The target is an ACT domain-containing protein from Acidithiobacillus, and the binder was an antibody Fv. The site spanned two helices, the edge of a β-sheet and nearby loops. All structures and binding outcomes here came from computation, not measurement.

Target sequence: MDSLDCDALPEQIITLIVRDEPGTLFLISSVFSNRGISMRSIHLHEEPVLRHGLSCTRLVIRFFGEDGRKKIISRLLSRLDCVIESSVSG

Starting Fv: VH: QVQLEQSGAEVKKPGSSVKVSCKASGPNAISLPISWVRQAPGQGLEWMGRIAILYGLANYAQKFQGRVTFTADKSTATSYMELRSLKSEDTAVYYCARLPLTYGESDKAVWGLGTTVTVSS VL: DIVMTQSPLSLPVIPGEPASISCRSSQSLLISNGTNKLDWYLQKPGQSPQLLIYLAEYRASGVPDRFSGSGSGTDFTLTISRVEAEDVGVYYCLQYLQYPPRTFGGGTKLEIK

Predicted complex (target, then binder):
């Protein structure tokens, strides 16, 4: 029924810097899950990143959605205290 | 919708300990961390720390390191805050809360009603 | 630790008039997508705190549009365009860029004259 919806939606990219602690990926994925959005991919950069003296990890997330949906998701992710940086283009 | 239900008021003597409970109910009750915040009479809010119930991982403000312990029971979705070696300065209302509001709930932060702990001889 | 400084400590207001509360952080709370990791809370007399504004500028669900948040980086303002009697209480800002600890401002008590 809804296969055409996926084909009609552009692919979006969000890049995050997140705290390197247990449960971070669960919290991030839950933002997508609760809004019924499938992530197409998650890429974790292996090299740790320091931000504000904290050990962090870079994530690149791809999903289908309109630009307005991307802005909403980026805002919701920013509410998570594990998210230190969020950009809407790479 | 998520609710946080706290244990009742406590009166304690100096040198003793207190253990306050915070039961989460509603969707995803154990998947979100719980913060503990206190407020002495006539004073502002003071963040004590947080616990990730699902993982049992706690972070404490340096002021409370060594005196406070957070624990959790995943099966009942309950977080516990134990404060030891009580002093009169520990008289306060102790809140549990979800701060900041997280995943999927674009709603408000959730706070318990508070537990009054009075430390007097 | 990030220090949060609020002013004024007490704010008497005549109903119907505007009010403005300042919060200043010792470090920038701005992140790369242009948002600031700062919330505003109201604690009404005898109640638990309630969220008013998140990410410095967005009203929480059910918050009247007379409340607005502004500012970026280190300087933030909560504005009430027309104070009502029900707005009485203590207002707190909270940073959540860093923990442990997360830090609250010292509070601003809004009173009706």
């Amino acid at each position: 029924m809804d296969s055409l919806d996926c084909d009609a939606l552009p692919e979006q990219i969000i890049t995050l810097i997140v705290r390197d602690e247990p449960g971070t990926l669960f919290l991030i994925s839950s933002v997508f899950s609760n809004r019924g959005i499938s992530m197409r991919s998650i890429h974790l950069h292996e090299e740790p990143v320091l931000r504000h003296g904290l050990s962090c990890t870079r994530l690149v997330i791809r999903f289908f959605g309109e630009d307005g949906r991307k802005k909403i998701i980026s805002r919701l992710l920013s509410r998570l205290d594990c998210v230190i940086e969020s950009s809407v283009s790479g | 919708q998520v609710q946080l239900e706290q244990s009742g008021a406590e009166v304690k003597k100096p040198g003793s300990s207190v253990k306050v409970s915070c039961k989460a109910s509603g969707p995803n009750a154990i998947s979100l961390p719980i913060s503990w915040v206190r407020q002495a009479p006539g004073q502002g809010l003071e963040w004590m720390g947080r616990i990730a119930i699902l993982y049992g991982l706690a972070n404490y403000a340096q002021k409370f390191q060594g005196r406070v312990t957070f624990t959790a029971d995943k099966s009942t979705a309950t977080s516990y805050m134990e404060l030891r070696s009580l002093k009169s300065e520990d008289t306060a209302v102790y809140y549990c809360a979800r701060l900041p509001l997280t995943y999927g709930e674009s709603d408000k932060a959730v706070w318990g009603l508070g537990t009054t702990v009075t430390v007097s001889s | 630790d990030i220090v949060m400084t609020q002013s004024p400590l007490s704010l008497p207001v005549i109903p119907g008039e505007p009010a403005s509360i300042s919060c200043r952080s010792s470090q920038s709370l701005l992140i790369s997508n242009g948002t600031n990791k700062l919330d505003w809370y109201l604690q009404k007399p005898g109640q638990s705190p309630q969220l008013l504004i998140y990410l410095a500028e967005y009203r929480a669900s059910g918050v009247p549009d007379r409340f607005s948040g502004s500012g970026s980086g280190t300087d933030f303002t909560l504005t009430i365009s027309r104070v009502e009697a029900e707005d009485v209480g203590v207002y707190y800002c909270l940073q959540y860029l860093q923990y442990p600890p997360r830090t609250f401002g010292g509070g601003t008590k809004l009173e009706i004259k």

HC and LC mark the binder's heavy and light chains, each numbered sequentially, and residues without a chain label are the target's. Each step was compared with the template, the best design up to then.

Step 1 was LC I31T+N33Y+Y99F, and predicted affinity fell sharply. LC I31 had rested against E85, LC N33 had hydrogen-bonded to S74, S78 and S86, and LC Y99 to R19 and E21. No reliable pose emerged, but a bulky ring replacing a small amide and a lost hydroxyl were both plausible costs.

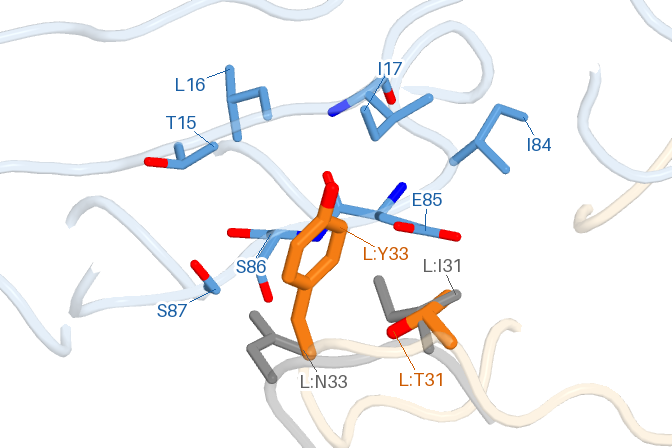
LC N33Y and I31T laid onto the earlier pose near I84–S87, with old side chains gray, new ones orange and target residues blue. The close-ups each come from a single predicted structure, whose polar contacts are dashed; the text counts only contacts that most of the models share.

In step 2, swapping in LC I31N+S32H+T35H left a much weaker predicted binder. LC S32 had bonded to the S86 backbone, and LC T35 had grazed S78. Two histidines may have crowded this loop, though the variant could not be placed confidently.

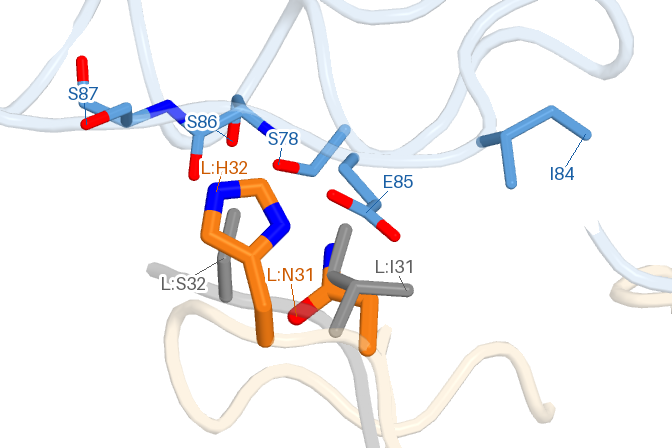
LC S32H and I31N beside S78 and I84–S87.

Under step 3, HC L32F with LC L55V+L97V, modelled affinity moved far downward. The three leucines had respectively brushed L27, lain across R75, S78 and R79, and touched H52. Shorter valines might have lost that reach, but there was no trustworthy pose to check.

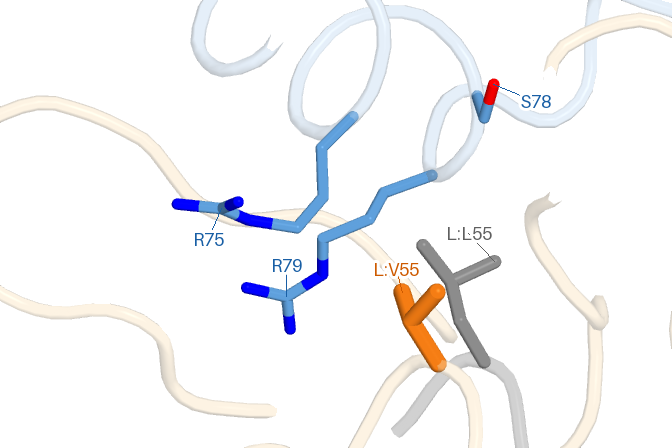
LC L55V with R75, S78 and R79.

With LC I31L alone in step 4, predicted engagement remained steady. Leucine traded packing on E85 for light contact with S78 and I84–S86, while LC S32 and N33 gained hydrogen bonds to S87 and S86. The rearrangement brought no clear net benefit.

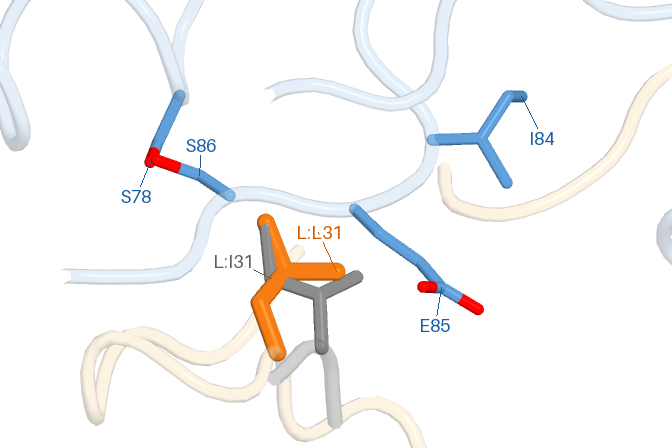
LC I31L near S78 and I84–S86.

The computed verdict on step 5, HC P100Y+Y103N with LC K37N, was greatly reduced binding. HC P100 had sat against D81, and HC Y103 against S30 and N34. LC K37 had bonded to the backbone of S78, L80 and V83, which a short, neutral asparagine would struggle to match. Without a dependable pose, that remained one suspect among three.

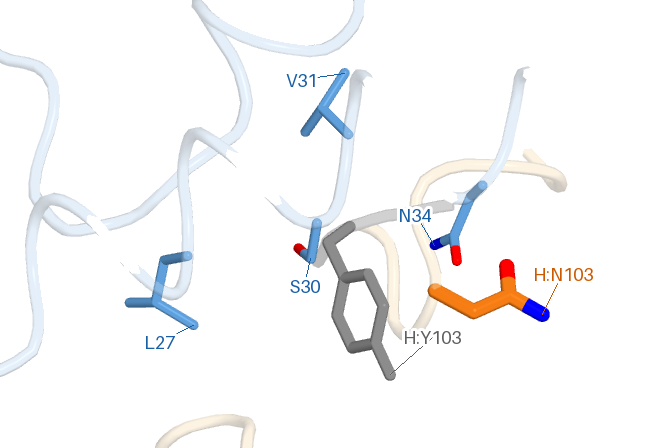
HC Y103N near L27, S30, V31 and N34.

Step 6 combined HC L99Q with LC Y96F+L97Y, and predicted affinity increased greatly, making this the template. HC Q99 skimmed L80 as well as D81, LC F96 stayed on R79, and LC Y97 stayed on H52. LC S32 gained hydrogen bonds to E85. Tyrosine may have offered the histidine a broader face, but these modest changes did not fully explain so large a gain.

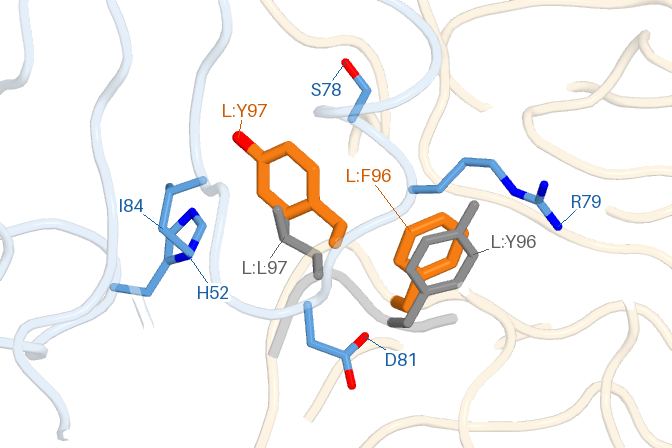
LC Y96F and L97Y with H52, R79 and D81.

Swapping in HC L57V with LC L55F+Y58E at step 7 gave a far weaker binder in the model. HC V57 shifted from E21 to P22, LC F55 lost leucine's contact with S78, and LC E58 replaced packing on R75 with a salt bridge. HC D107 also lost its backbone bond to R79. The new charge pair evidently did not offset the losses.

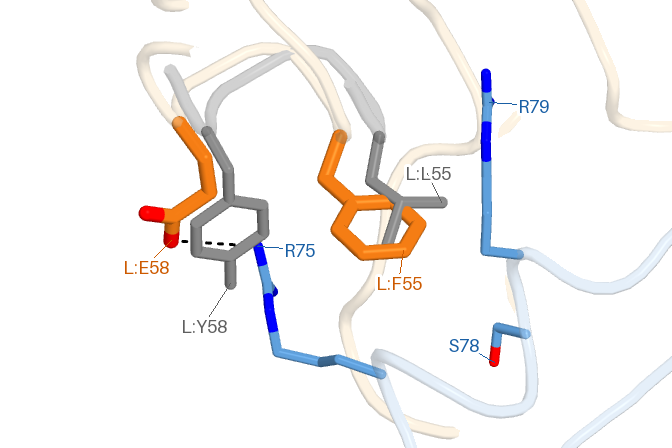
LC L55F and Y58E against R75, S78 and R79.

Under HC T102G with LC Y58L+F96L, step 8, computed affinity dropped steeply. HC position 102 stayed in light contact and LC L58 still met R75, but LC L96 no longer held R79. LC K37 lost its bond to L80, and LC Y99 its bond to E21. Removing a ring from the arginine, or loosening the HC loop with glycine, could have contributed.

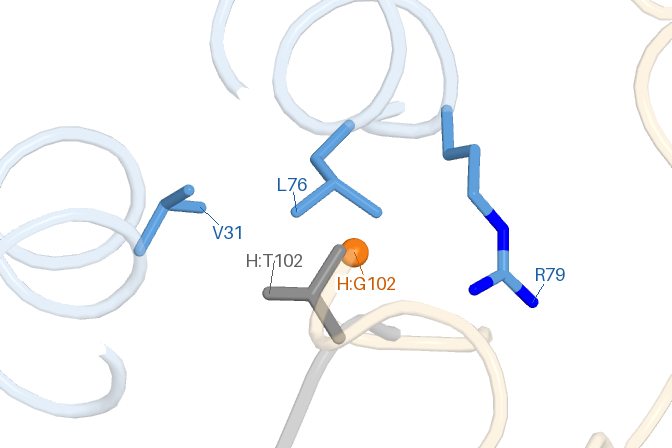
HC T102G near V31, L76 and R79.

With HC Y55V+Y103M+G104T in step 9, engagement was expected to hold level. HC V55 kept P22 but lost G23, HC M103 moved from S30 and N34 to L76, and HC T104 made no lasting contact. Neither tyrosine appeared essential.

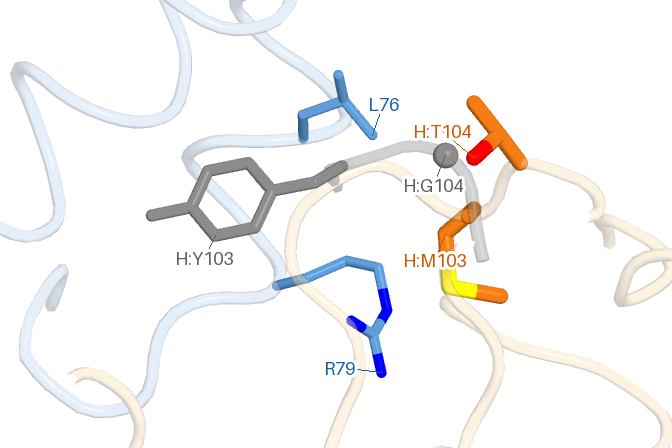
HC Y103M and G104T near L76 and R79, with the old binder laid onto the new pose.

The verdict on step 10, LC Y58F, was essentially unchanged predicted binding. Phenylalanine lay against R75 as tyrosine had, suggesting that the hydroxyl added little.

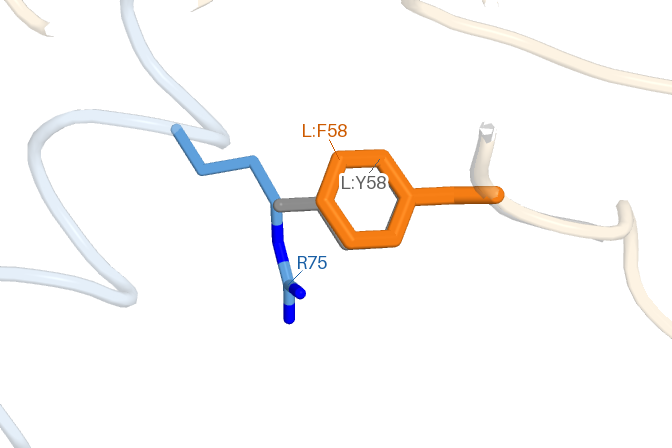
LC Y58F beside R75.

At step 11, HC L32A+R50W+D107Y, modelled affinity decreased heavily. The original residues had supplied packing on L27, a salt bridge to E21 and a backbone bond to R79. No convincing pose was found, although tryptophan could not have preserved the salt bridge.

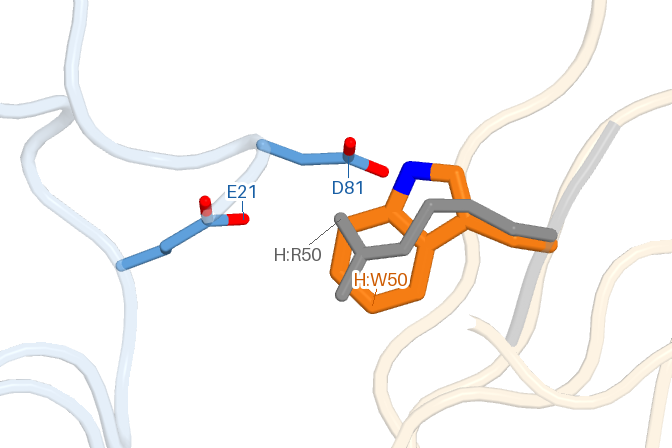
HC R50W near E21 and D81.

Swapping in HC Q99K with LC I31L+F96Y for step 12 left a weaker predicted binder. HC K99 formed a salt bridge with D81, LC Y96 stayed on R79, and LC L31 only brushed S78 and I84. LC S32 lost its bonds to E85, which may have outweighed the added bridge.

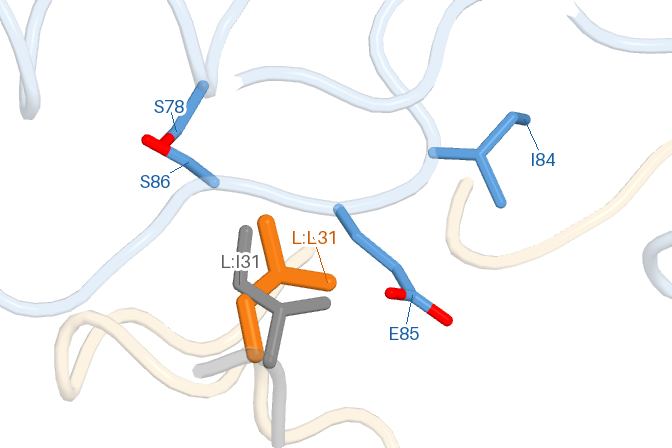
LC I31L alongside S78 and I84–S86.

Under step 13, HC S31T, computed affinity hardly moved. Both residues rested on F26, so the extra methyl seemed to fit without adding much.

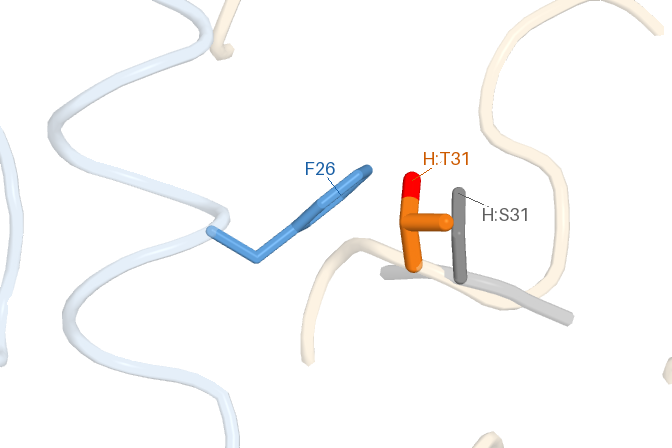
HC S31T against F26.

With the framework swap LC Y54R in step 14, predicted engagement faded drastically. Tyrosine had packed against R79, and arginine kept the contact but brought two positive charges together. The bonds from HC D107 to R79 and LC S32 to E85 disappeared. Since this was a single swap, repulsion and loss of the ring were the likeliest causes.

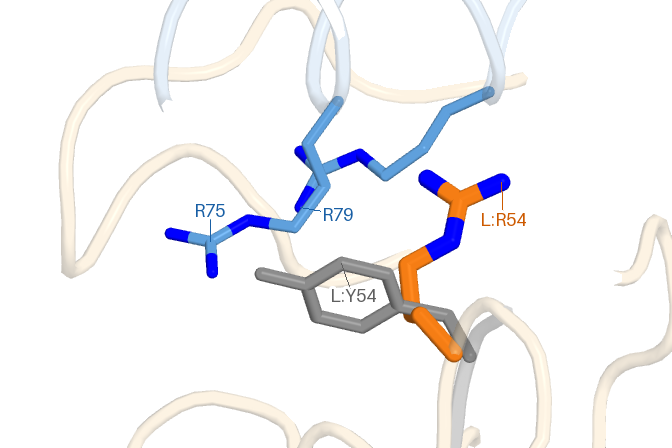
LC Y54R with R75 and R79.

The modelled verdict on step 15, LC T35D, was improved binding, and it became the template. Aspartate kept threonine's hydrogen bond to S78 and added packing there. LC N33 exchanged a bond to the S74 backbone for one to S86, and LC Y54 reached R75. A carboxylate is a strong hydrogen-bond acceptor, and its charge probably suited this arginine-rich helix, though no salt bridge appeared.

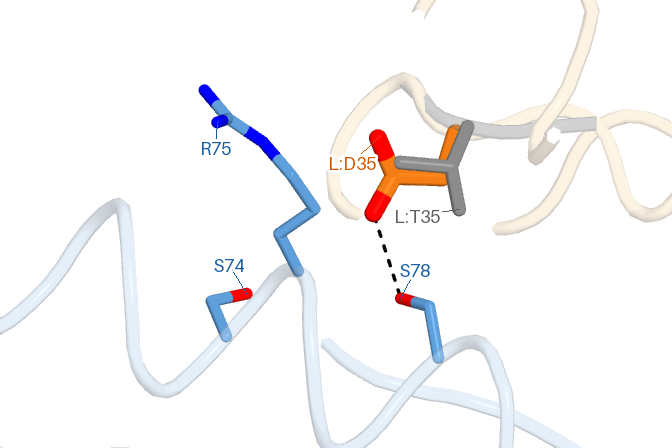
LC T35D near S74, R75 and S78.

For step 16, HC L57K with LC S32T+Y58L, predicted affinity decreased. HC K57 gave up packing on E21 and only grazed P22. LC T32 bonded to the S86 backbone instead of E85, and LC L58 stayed on R75 while LC Y54 lost it. Branching at LC position 32 may have disturbed the fit along the strand, but no swap was isolated.

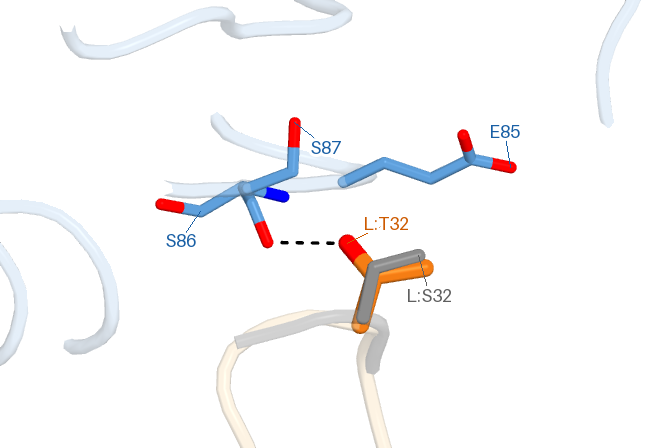
LC S32T beside E85, S86 and S87.

In step 17, swapping in HC Y103P with LC I31L+R102K produced a stronger predicted binder and a new template. HC P103 settled against N34 and R35, where the template's tyrosine had merely skimmed L76. LC L31 moved from E85 to S78, and LC K102 kept the salt bridge to D81. HC R50 gained its own bridge to D81, and HC L101 packed on L80. Proline may have stiffened the loop usefully, but the gain belonged to the trio.

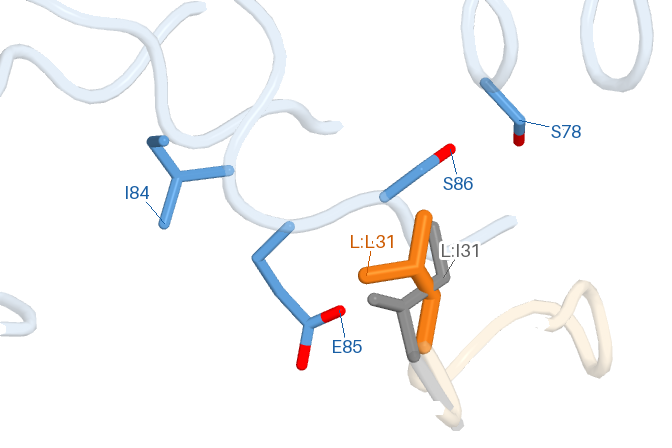
LC I31L next to S78 and I84–S86.

That design was the best overall, predicted to bind far better than the start and with a confidently modelled interface. It carried HC L99Q+Y103P and LC I31L+T35D+Y96F+L97Y+R102K.

Final Fv: VH: QVQLEQSGAEVKKPGSSVKVSCKASGPNAISLPISWVRQAPGQGLEWMGRIAILYGLANYAQKFQGRVTFTADKSTATSYMELRSLKSEDTAVYYCARQPLTPGESDKAVWGLGTTVTVSS VL: DIVMTQSPLSLPVIPGEPASISCRSSQSLLLSNGDNKLDWYLQKPGQSPQLLIYLAEYRASGVPDRFSGSGSGTDFTLTISRVEAEDVGVYYCLQFYQYPPKTFGGGTKLEIK

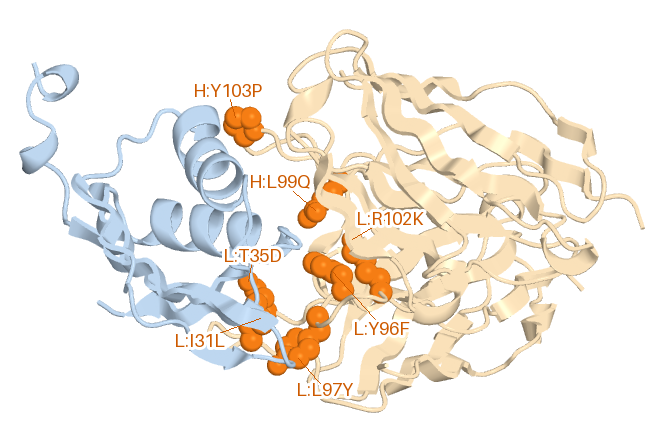
The final complex, with the target pale blue, the binder pale orange and side chains that differ from the start as orange spheres.

Overall, the predictions favored uncharged packing around R75 and R79, with rings at LC 54, 58 and 96 and leucine at LC 55. Along S74, S78 and E85–S86 they favored small hydrogen-bonding residues, namely LC S32, N33 and D35, the last being the only gain traced to one swap. The best design also had LC K37 reaching the backbone at the helix end, positive charges at HC 50 and LC 102 facing E21 and D81, and tyrosines at LC 97 and 99 against H52 and R19. HC 31, 55 and 103 tolerated some change.

The clearest thing to avoid was a positive charge at LC 54, beside R79. Bulky residues at LC 32, 33 and 35, or losing the charge at LC 37 or HC 50, also looked risky, though these were tried only in combinations. An extra salt bridge did not guarantee better predicted binding when existing packing and hydrogen bonds were lost.